# Fitting a helical minibinder to a plant MATH domain

How do you get a helix to grip a surface that is oily in one place and polar right beside it? That was the problem on this MATH domain-containing protein from Brassicaceae. Its strands and loops presented aromatic rings, charged side chains and exposed backbone, and covering any polar group meant paying for the water it lost.

Here is the target, possibly one domain of a longer protein: MEDQKQTSFTFEIDNFSDKEAVISSPTFSSGGCKWYVKVYPKGDLVDDHLSLYLYVANPESLRLGWKRRASFSFALLNESGKELFRTVELSCILFCAQFSSWGLPKALPLKKLQEKGFLEKNKLRVKVEVKVVEVVDQGDVTGKETYDYNGFQVLYIKISSYH

And here is the starting minibinder, 92 residues long: DILEFFWDQLERQLWERLREIAERHGLSKRELKSMFKKQSSQLYSIFLLIIAAYFAGGDPSLSESALLTAIQDDIQEHMIQIVADIERRFDQ

Here is the predicted structure of the unmutated complex.
Amino acid sequence: MEDQKQTSFTFEIDNFSDKEAVISSPTFSSGGCKWYVKVYPKGDLVDDHLSLYLYVANPESLRLGWKRRASFSFALLNESGKELFRTVELSCILFCAQFSSWGLPKALPLKKLQEKGFLEKNKLRVKVEVKVVEVVDQGDVTGKETYDYNGFQVLYIKISSYH
Amino acid sequence: DILEFFWDQLERQLWERLREIAERHGLSKRELKSMFKKQSSQLYSIFLLIIAAYFAGGDPSLSESALLTAIQDDIQEHMIQIVADIERRFDQ
Repeated sequence: MEDQKQTSFTFEIDNFSDKEAVISSPTFSSGGCKWYVKVYPKGDLVDDHLSLYLYVANPESLRLGWKRRASFSFALLNESGKELFRTVELSCILFCAQFSSWGLPKALPLKKLQEKGFLEKNKLRVKVEVKVVEVVDQGDVTGKETYDYNGFQVLYIKISSYH
Repeated sequence: DILEFFWDQLERQLWERLREIAERHGLSKRELKSMFKKQSSQLYSIFLLIIAAYFAGGDPSLSESALLTAIQDDIQEHMIQIVADIERRFDQ
């Protein structure tokens, strides 16, 4: 229990039909880390889906070389708190300075939000569940790649020419 | 199907990093879109190769979740290198 921290955080977006710009949730804690969610009510990179992303809060204030490994998923709720839809879980995702947010550009088709329960009283009700698996607070890297399958990942990287 | 969802957001990450580079170096929207299409296609090809390599040559005793984590970490490292290489070319 104490070696793995999981949080369920719920927030609401009022007057959802009027929202066009990205919306940020309040900051919440999970695994001793601070997080927040961004909601793109008209989609990010797409225009026919709701987009949902999990962000590490204030990444610029963290020590150089910070890392967070977390699994997370989103759910949309009706007014009584029942889950109407839940996304696939993104499992063991590595957050770092270069990737301080992860999520789903195509979380749910916007047409589906018109179905019963999703936008009761013109509010979108979002829940995020986060399980923090690993926290690195500063930039020391253990060099774990050198024995990932005895260099198997290193071999595939060498085969892949990406210049 | 889980890898498809992962690819969708990896592509978004690539877009965000390239947009940041475009803003820093004054690239037009057309130049940004061209660079993104090129790099996205290349990254997707690398992603497919990584998936094939892990599932074809991986340790059969590994769980599916361990294989998926390894694939995700490997392609993240490739993307980091691609973005770093691109920015280095503009800083020249």

The structures were all modelled, and each verdict on binding was a prediction from an interface score, never a measurement.

At the start, binder helix 1 lay along the target's W102 and G103 and reached over to D44, while helix 3 met the target's F99 and R69. A script chose the edits, always in the binder, and each mutant was built on the running best and compared with it.

## Q42→M

We began in helix 2 with Q42→M, and predicted binding was about the same. Neither glutamine nor methionine held a steady contact with the target, although the pose shifted and binder L10 slipped off target W102. The starting design remained the running best.

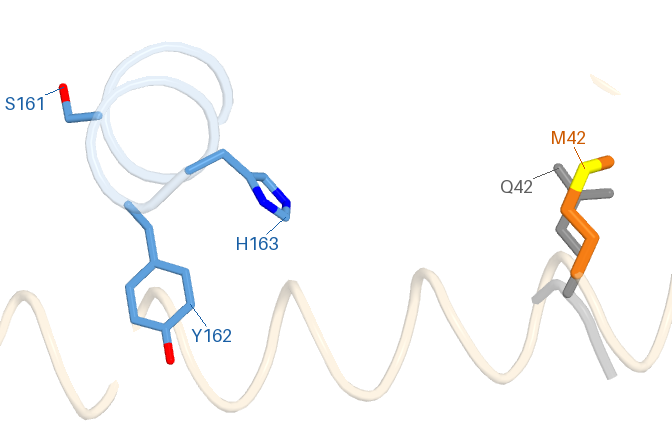
Q42→M near target S161, Y162 and H163, with the old side chain in gray, the new one in orange and target residues in blue. Throughout, dashed lines are the polar contacts of just the one model drawn; the description keeps to bonds found in a majority of the models.

## R17→H and E87→D

With R17→H in helix 1 and E87→D in helix 3, computed binding went up. Arginine had hydrogen-bonded to the backbone of target Q98. In a shifted pose, histidine kept that bond, packed against Q98 and Y149, and hydrogen-bonded to Y149 too. D87 also leaned on Y149, whereas E87 had lacked a steady partner.

A compact, polar ring plausibly suited a tyrosine neighbor, but we could not divide the credit between the edits. Both entered the running best.

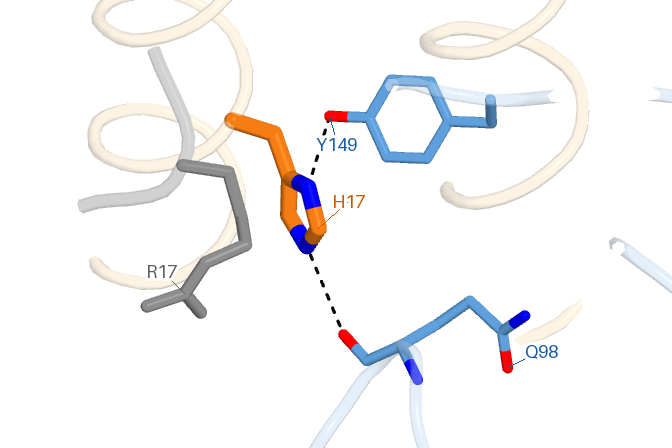
R17→H with target Q98 and Y149.

## R24→N and A84→V

The pair R24→N and A84→V was predicted to destabilize the complex severely. In helix 1, R24 had hydrogen-bonded to target N150, and in helix 3, A84 had rested against target Y147. The mutant could not be placed reliably. Asparagine may have been too short, or valine too bulky, or both. Neither was kept.

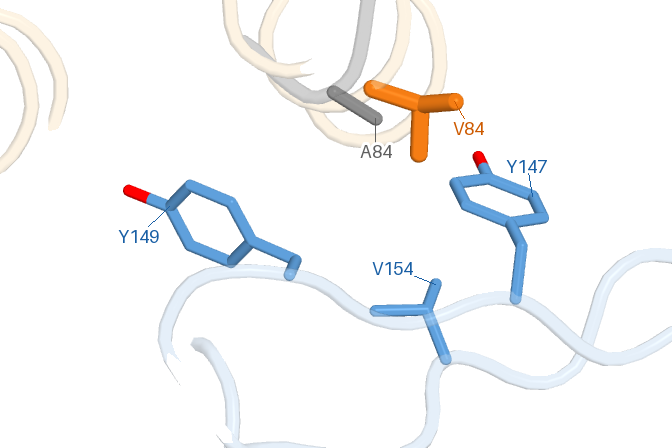
A84→V laid onto the earlier design's pose, beside target Y147, Y149 and V154.

## I80→L

I80→L, in helix 3, came out inferior by the score. Isoleucine had packed against the target's loop residues Q98 and F99. Leucine merely moved the branch point of the side chain, yet the model settled on no convincing pose, leaving no new contacts to explain the loss. The running best kept I80.

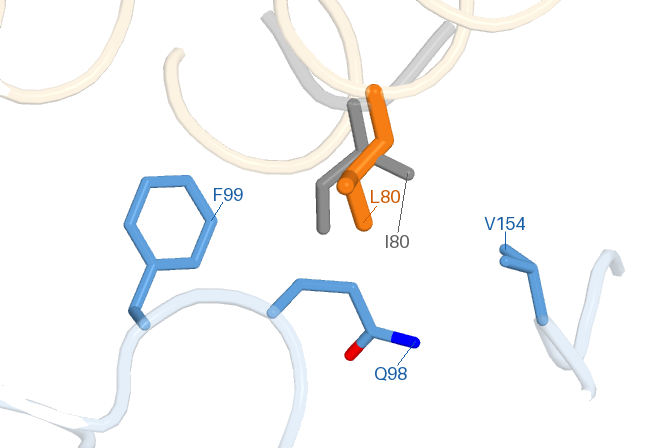
I80→L laid onto the earlier design's pose, with target Q98, F99 and V154.

## V83→A

One turn further along, V83→A made predicted binding weaker. Valine had touched target Y149, and alanine no longer did so steadily. The pose shifted, taking binder L10 off target F99 while Q9 and R12 picked up contacts. Those gains apparently could not replace the nonpolar cover on the tyrosine, and valine stayed.

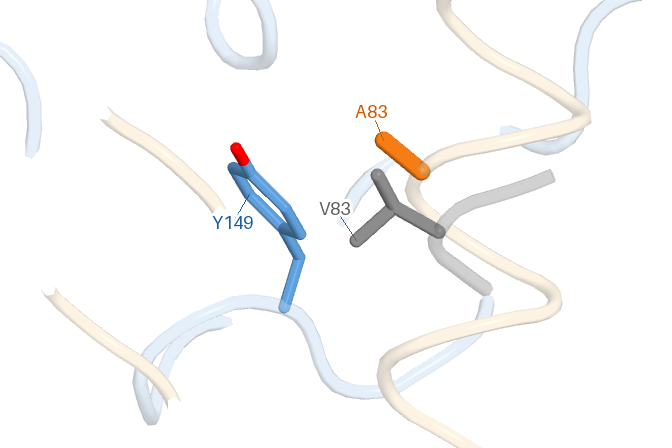
V83→A beside target Y149.

## Q76→R

Computed binding went down with Q76→R. This helix 3 glutamine had hydrogen-bonded to the backbone of target L94 and packed against F99 and W102. Arginine held on to F99 alone, and the binder sat in a different pose. A long, charged side chain was probably a poor match for this largely nonpolar patch, and the edit was dropped.

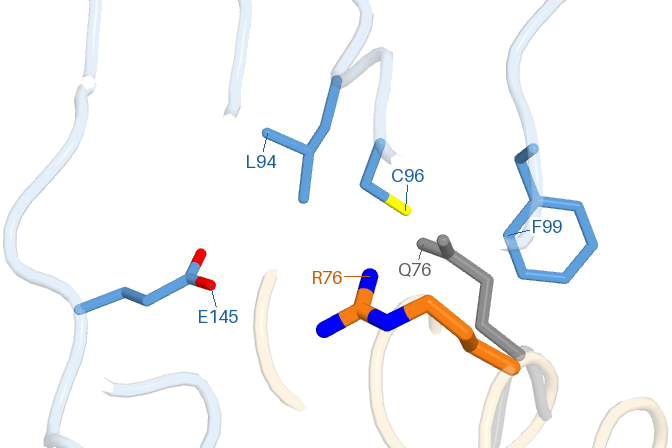
Q76→R with the old binder laid onto the new pose, among target L94, C96, F99 and E145.

## A84→S

A84→S, by itself, was predicted to diminish binding sharply. Alanine's methyl group had sat against target Y147, and with serine no dependable pose emerged. Taken with the earlier valine mutant, this suggested a snug spot with little tolerance for anything beyond a methyl. We kept alanine.

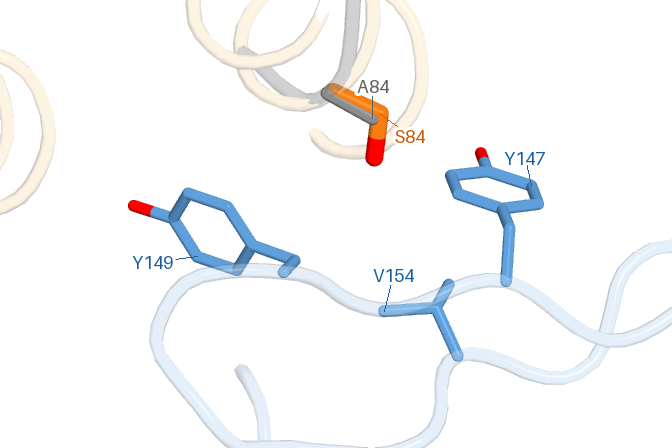
A84→S laid onto the earlier design's pose, beside target Y147, Y149 and V154.

## Q76→L

Q76→L was predicted to stabilize the complex. Leucine gave up the hydrogen bond to target L94 but still packed against F99 and W102. As the pose shifted, binder R12 gained a bond to the backbone of target S101, and L10 left F99.

Why would giving up a hydrogen bond pay? Probably because leucine could cover those aromatic rings without the cost of pulling an amide out of water. L76 joined the running best.

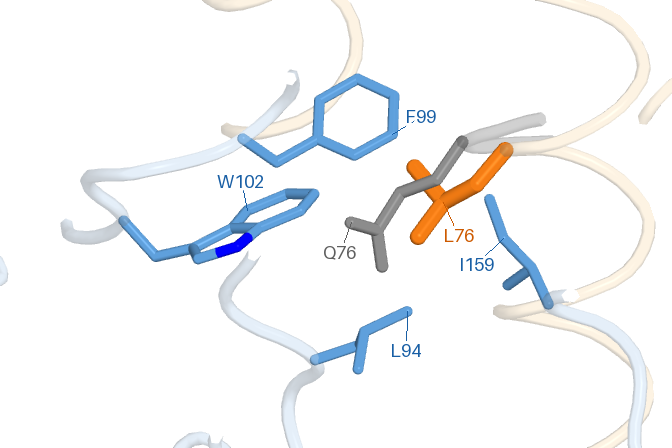
Q76→L among target L94, F99, W102 and I159.

## D73→E

For D73→E, in helix 3, predicted binding was weaker. Aspartate had formed a salt bridge with target R69. Glutamate preserved it, packed against R69, I159 and S160, and hydrogen-bonded to both the backbone and side chain of S161. On contacts alone you would have expected a gain, so they did not explain this result. D73 stayed.

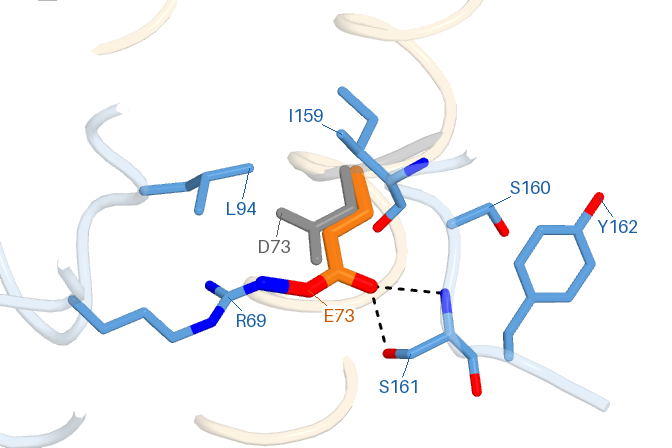
D73→E with target R69, I159, S160 and S161.

## Q9→Y and R12→L

Together, Q9→Y and R12→L in helix 1 were far inferior by the score. Q9 had packed against target W102 and G103 and bonded to the G103 backbone. R12 had been a hub, forming a salt bridge with target D44, packing on L45 and Y53, and hydrogen-bonding to Y55 and S101.

The mutant's placement was uncertain. Leucine could not supply arginine's polar bonds, and tyrosine may have crowded the strand, but neither edit was isolated. Both were discarded.

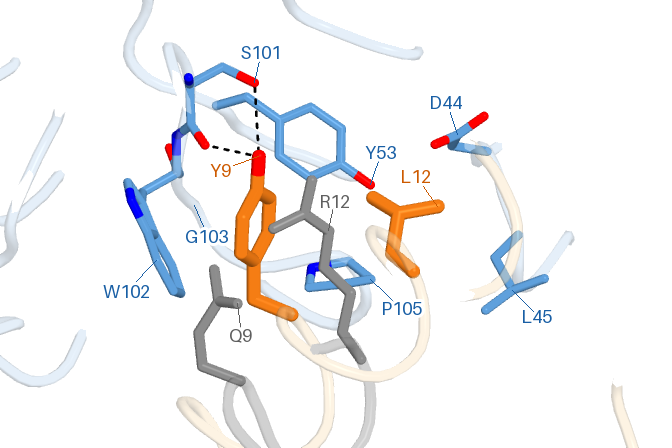
Q9→Y and R12→L, with target D44, L45, Y53, S101, W102 and G103.

## Q13→N

Computed binding went down steeply with Q13→N. In helix 1, glutamine had lain against target F99 and W102 while hydrogen-bonding to the S101 backbone. Asparagine offered the same amide on a shorter stalk and yielded no trustworthy pose. Reach seemed to matter, and Q13 was retained.

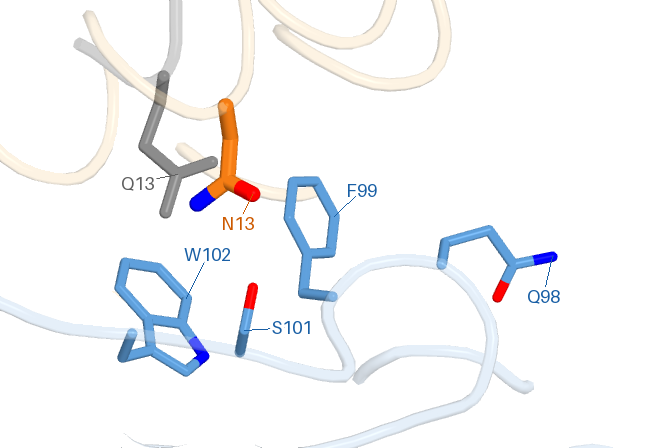
Q13→N with target Q98, F99, S101 and W102.

## L76→Y and D91→S

Predicted binding was much weaker with L76→Y and D91→S, both in helix 3. Tyrosine kept target F99 and reached I157, but lost leucine's contact with W102. Position 91 had no steady partner before or after.

In the shifted pose, binder Q13 also left W102, and target L45 traded binder R12 for E11 and F36. An oversized ring at 76 was the likelier culprit, though the pairing left that unproven. The running best was unchanged.

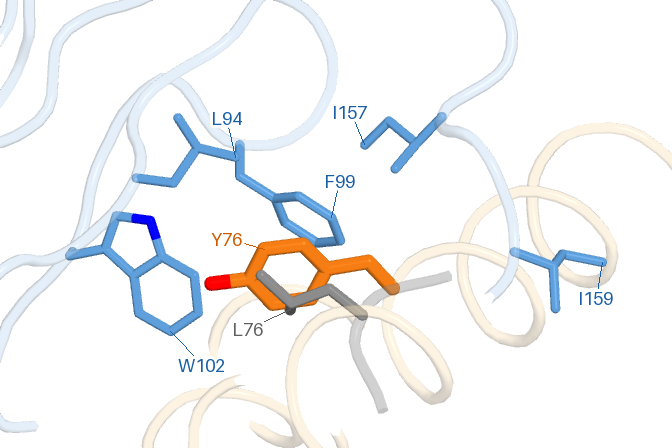
L76→Y among target L94, F99, W102, I157 and I159.

## W7→F

W7→F, in helix 1, was predicted to destabilize the complex greatly. Neither ring touched the target steadily, and although the pose shifted and binder L10 gained target W102, the contacts offered no explanation. Perhaps tryptophan helped hold the binder's own helices in place. It stayed.

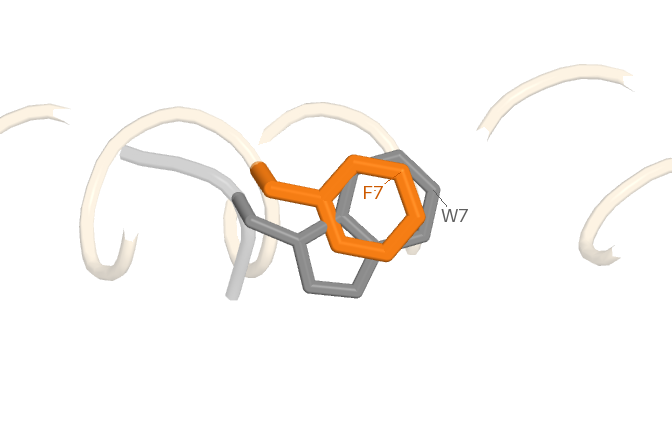
W7→F with the old binder laid onto the new pose and no target residue close enough to draw.

## G57→A

G57→A left computed binding essentially level. This helix 2 position made no steady target contact with either residue, so the added methyl had no evident job at the interface. The running best kept glycine.

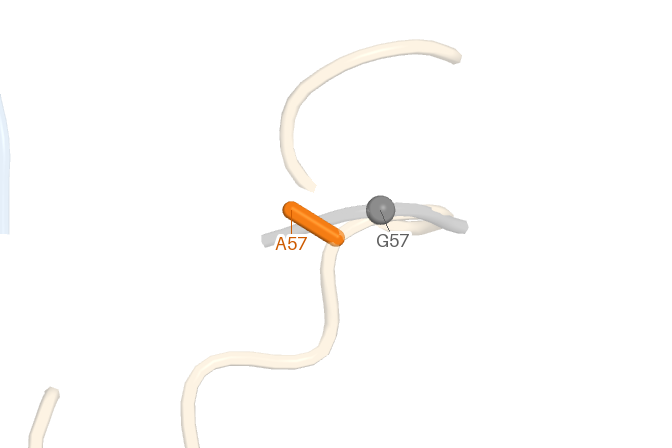
G57→A, with no target residue close enough to draw.

## I80→L, with L76 present

This time, I80→L was predicted to boost binding. Leucine maintained the packing on target Q98 and F99 and extended it to I159. Binder Q72 gained a hydrogen bond to the backbone of target S91, and E77 a salt bridge with target K158. Meanwhile, binder W15 left target L45, and E16 drew away from the like-charged target D44.

Since the earlier attempt, the running best had changed only by Q76→L, one helical turn away. That neighbor presumably altered how leucine fitted. L80 was carried forward.

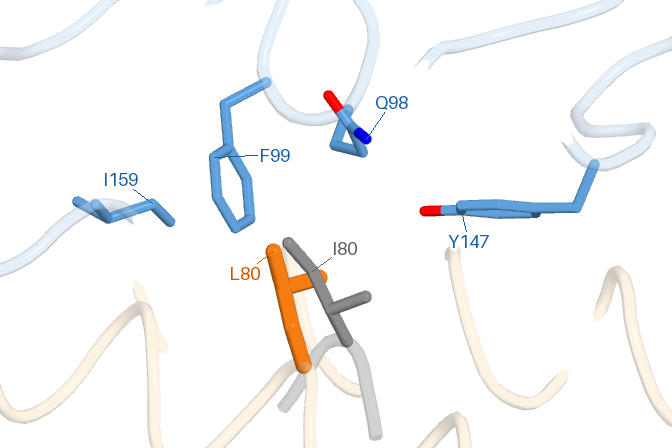
I80→L with target Q98, F99, Y147 and I159.

## D73→E, with L76 and L80 present

In this setting, D73→E was again inferior by the score. Aspartate now packed against target I159 and S160 as well as pairing with R69, whereas glutamate engaged only R69. The recent Q72 and E77 bonds vanished, binder F6 left target I93, and E16 moved back toward target D44.

Both glutamate mutants had kept the salt bridge, which suggested that length mattered as well as charge. Aspartate remained.

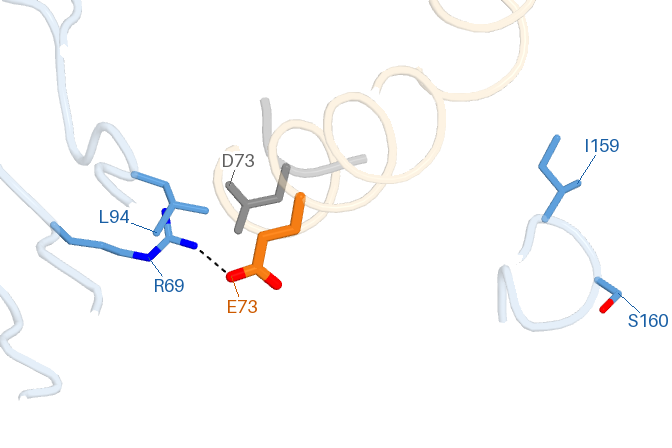
D73→E with target R69, L94, I159 and S160.

## Q9→G

With Q9→G, predicted binding was stronger. Glutamine had packed against target L90, W102 and G103 and bonded to the G103 backbone, while glycine only grazed W102 and G103. The pose shifted, restoring binder W15 to target L45 and giving Q72 a bond to the backbone of target C92.

There were costs: binder E20 left target Y149, E77 lost its bonds to target K158 and S160, and E16 approached target D44. The contacts did not clearly explain the gain, though removing the side chain may have let helix 1 settle more comfortably against the strand. G9 entered the running best.

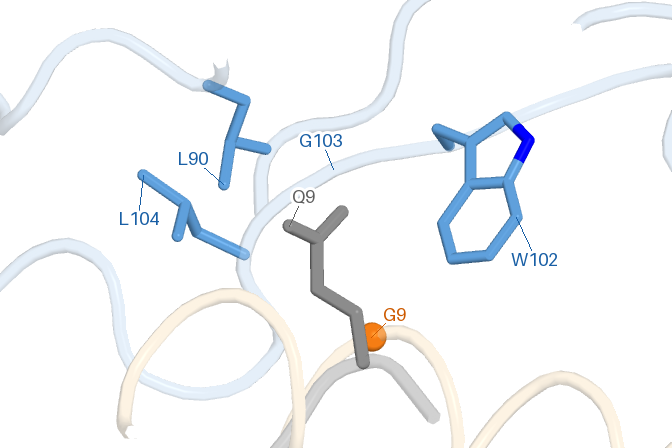
Q9→G with target L90, W102, G103 and L104.

## What this target wants from a binder

The best design overall carried Q9→G, R17→H, Q76→L, I80→L and E87→D. It was far superior to the start by the score, and its interface was modelled with confidence.

Its sequence was: DILEFFWDGLERQLWEHLREIAERHGLSKRELKSMFKKQSSQLYSIFLLIIAAYFAGGDPSLSESALLTAIQDDILEHMLQIVADIDRRFDQ

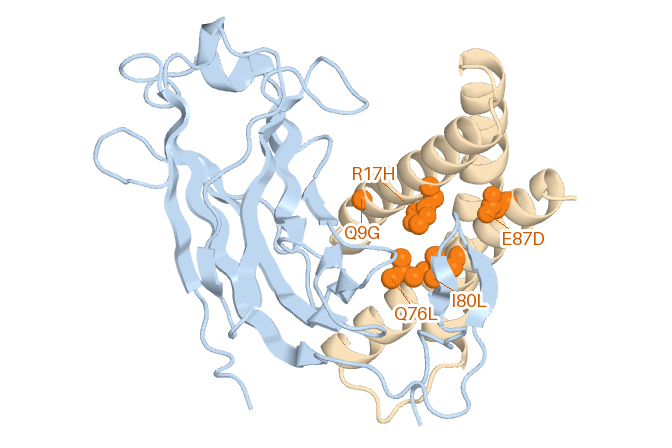
The whole final complex, with the target in pale blue, the binder in pale orange and side chains that differ from the start as orange spheres.

The predictions favored a nonpolar face on helix 3, with L76, M79 and L80 covering the target's F99 and its neighbors. Leucine at 80 helped only once leucine occupied 76. Beside them, the preferences were valine at 83 against target Y149, a small alanine at 84, and the short aspartate at 73 opposite target R69.

On helix 1, they favored glycine over glutamine at 9, and polar side chains with enough reach: Q13 for the target's S101 backbone and, on less isolated evidence, R12 for target D44, Y55 and S101. H17 linked target Q98 and Y149, although it shared its credit with D87. Binder F5 and F6 supplied aromatic packing on target V88, L104, I93 and W102, but were never varied.

The predictions argued against arginine and probably tyrosine at 76, shortening 13 or 83, lengthening 73, and going beyond alanine at 84. They also warned against judging by contacts alone: W7 mattered without steadily touching the target, and giving up a hydrogen bond sometimes left predicted binding stronger.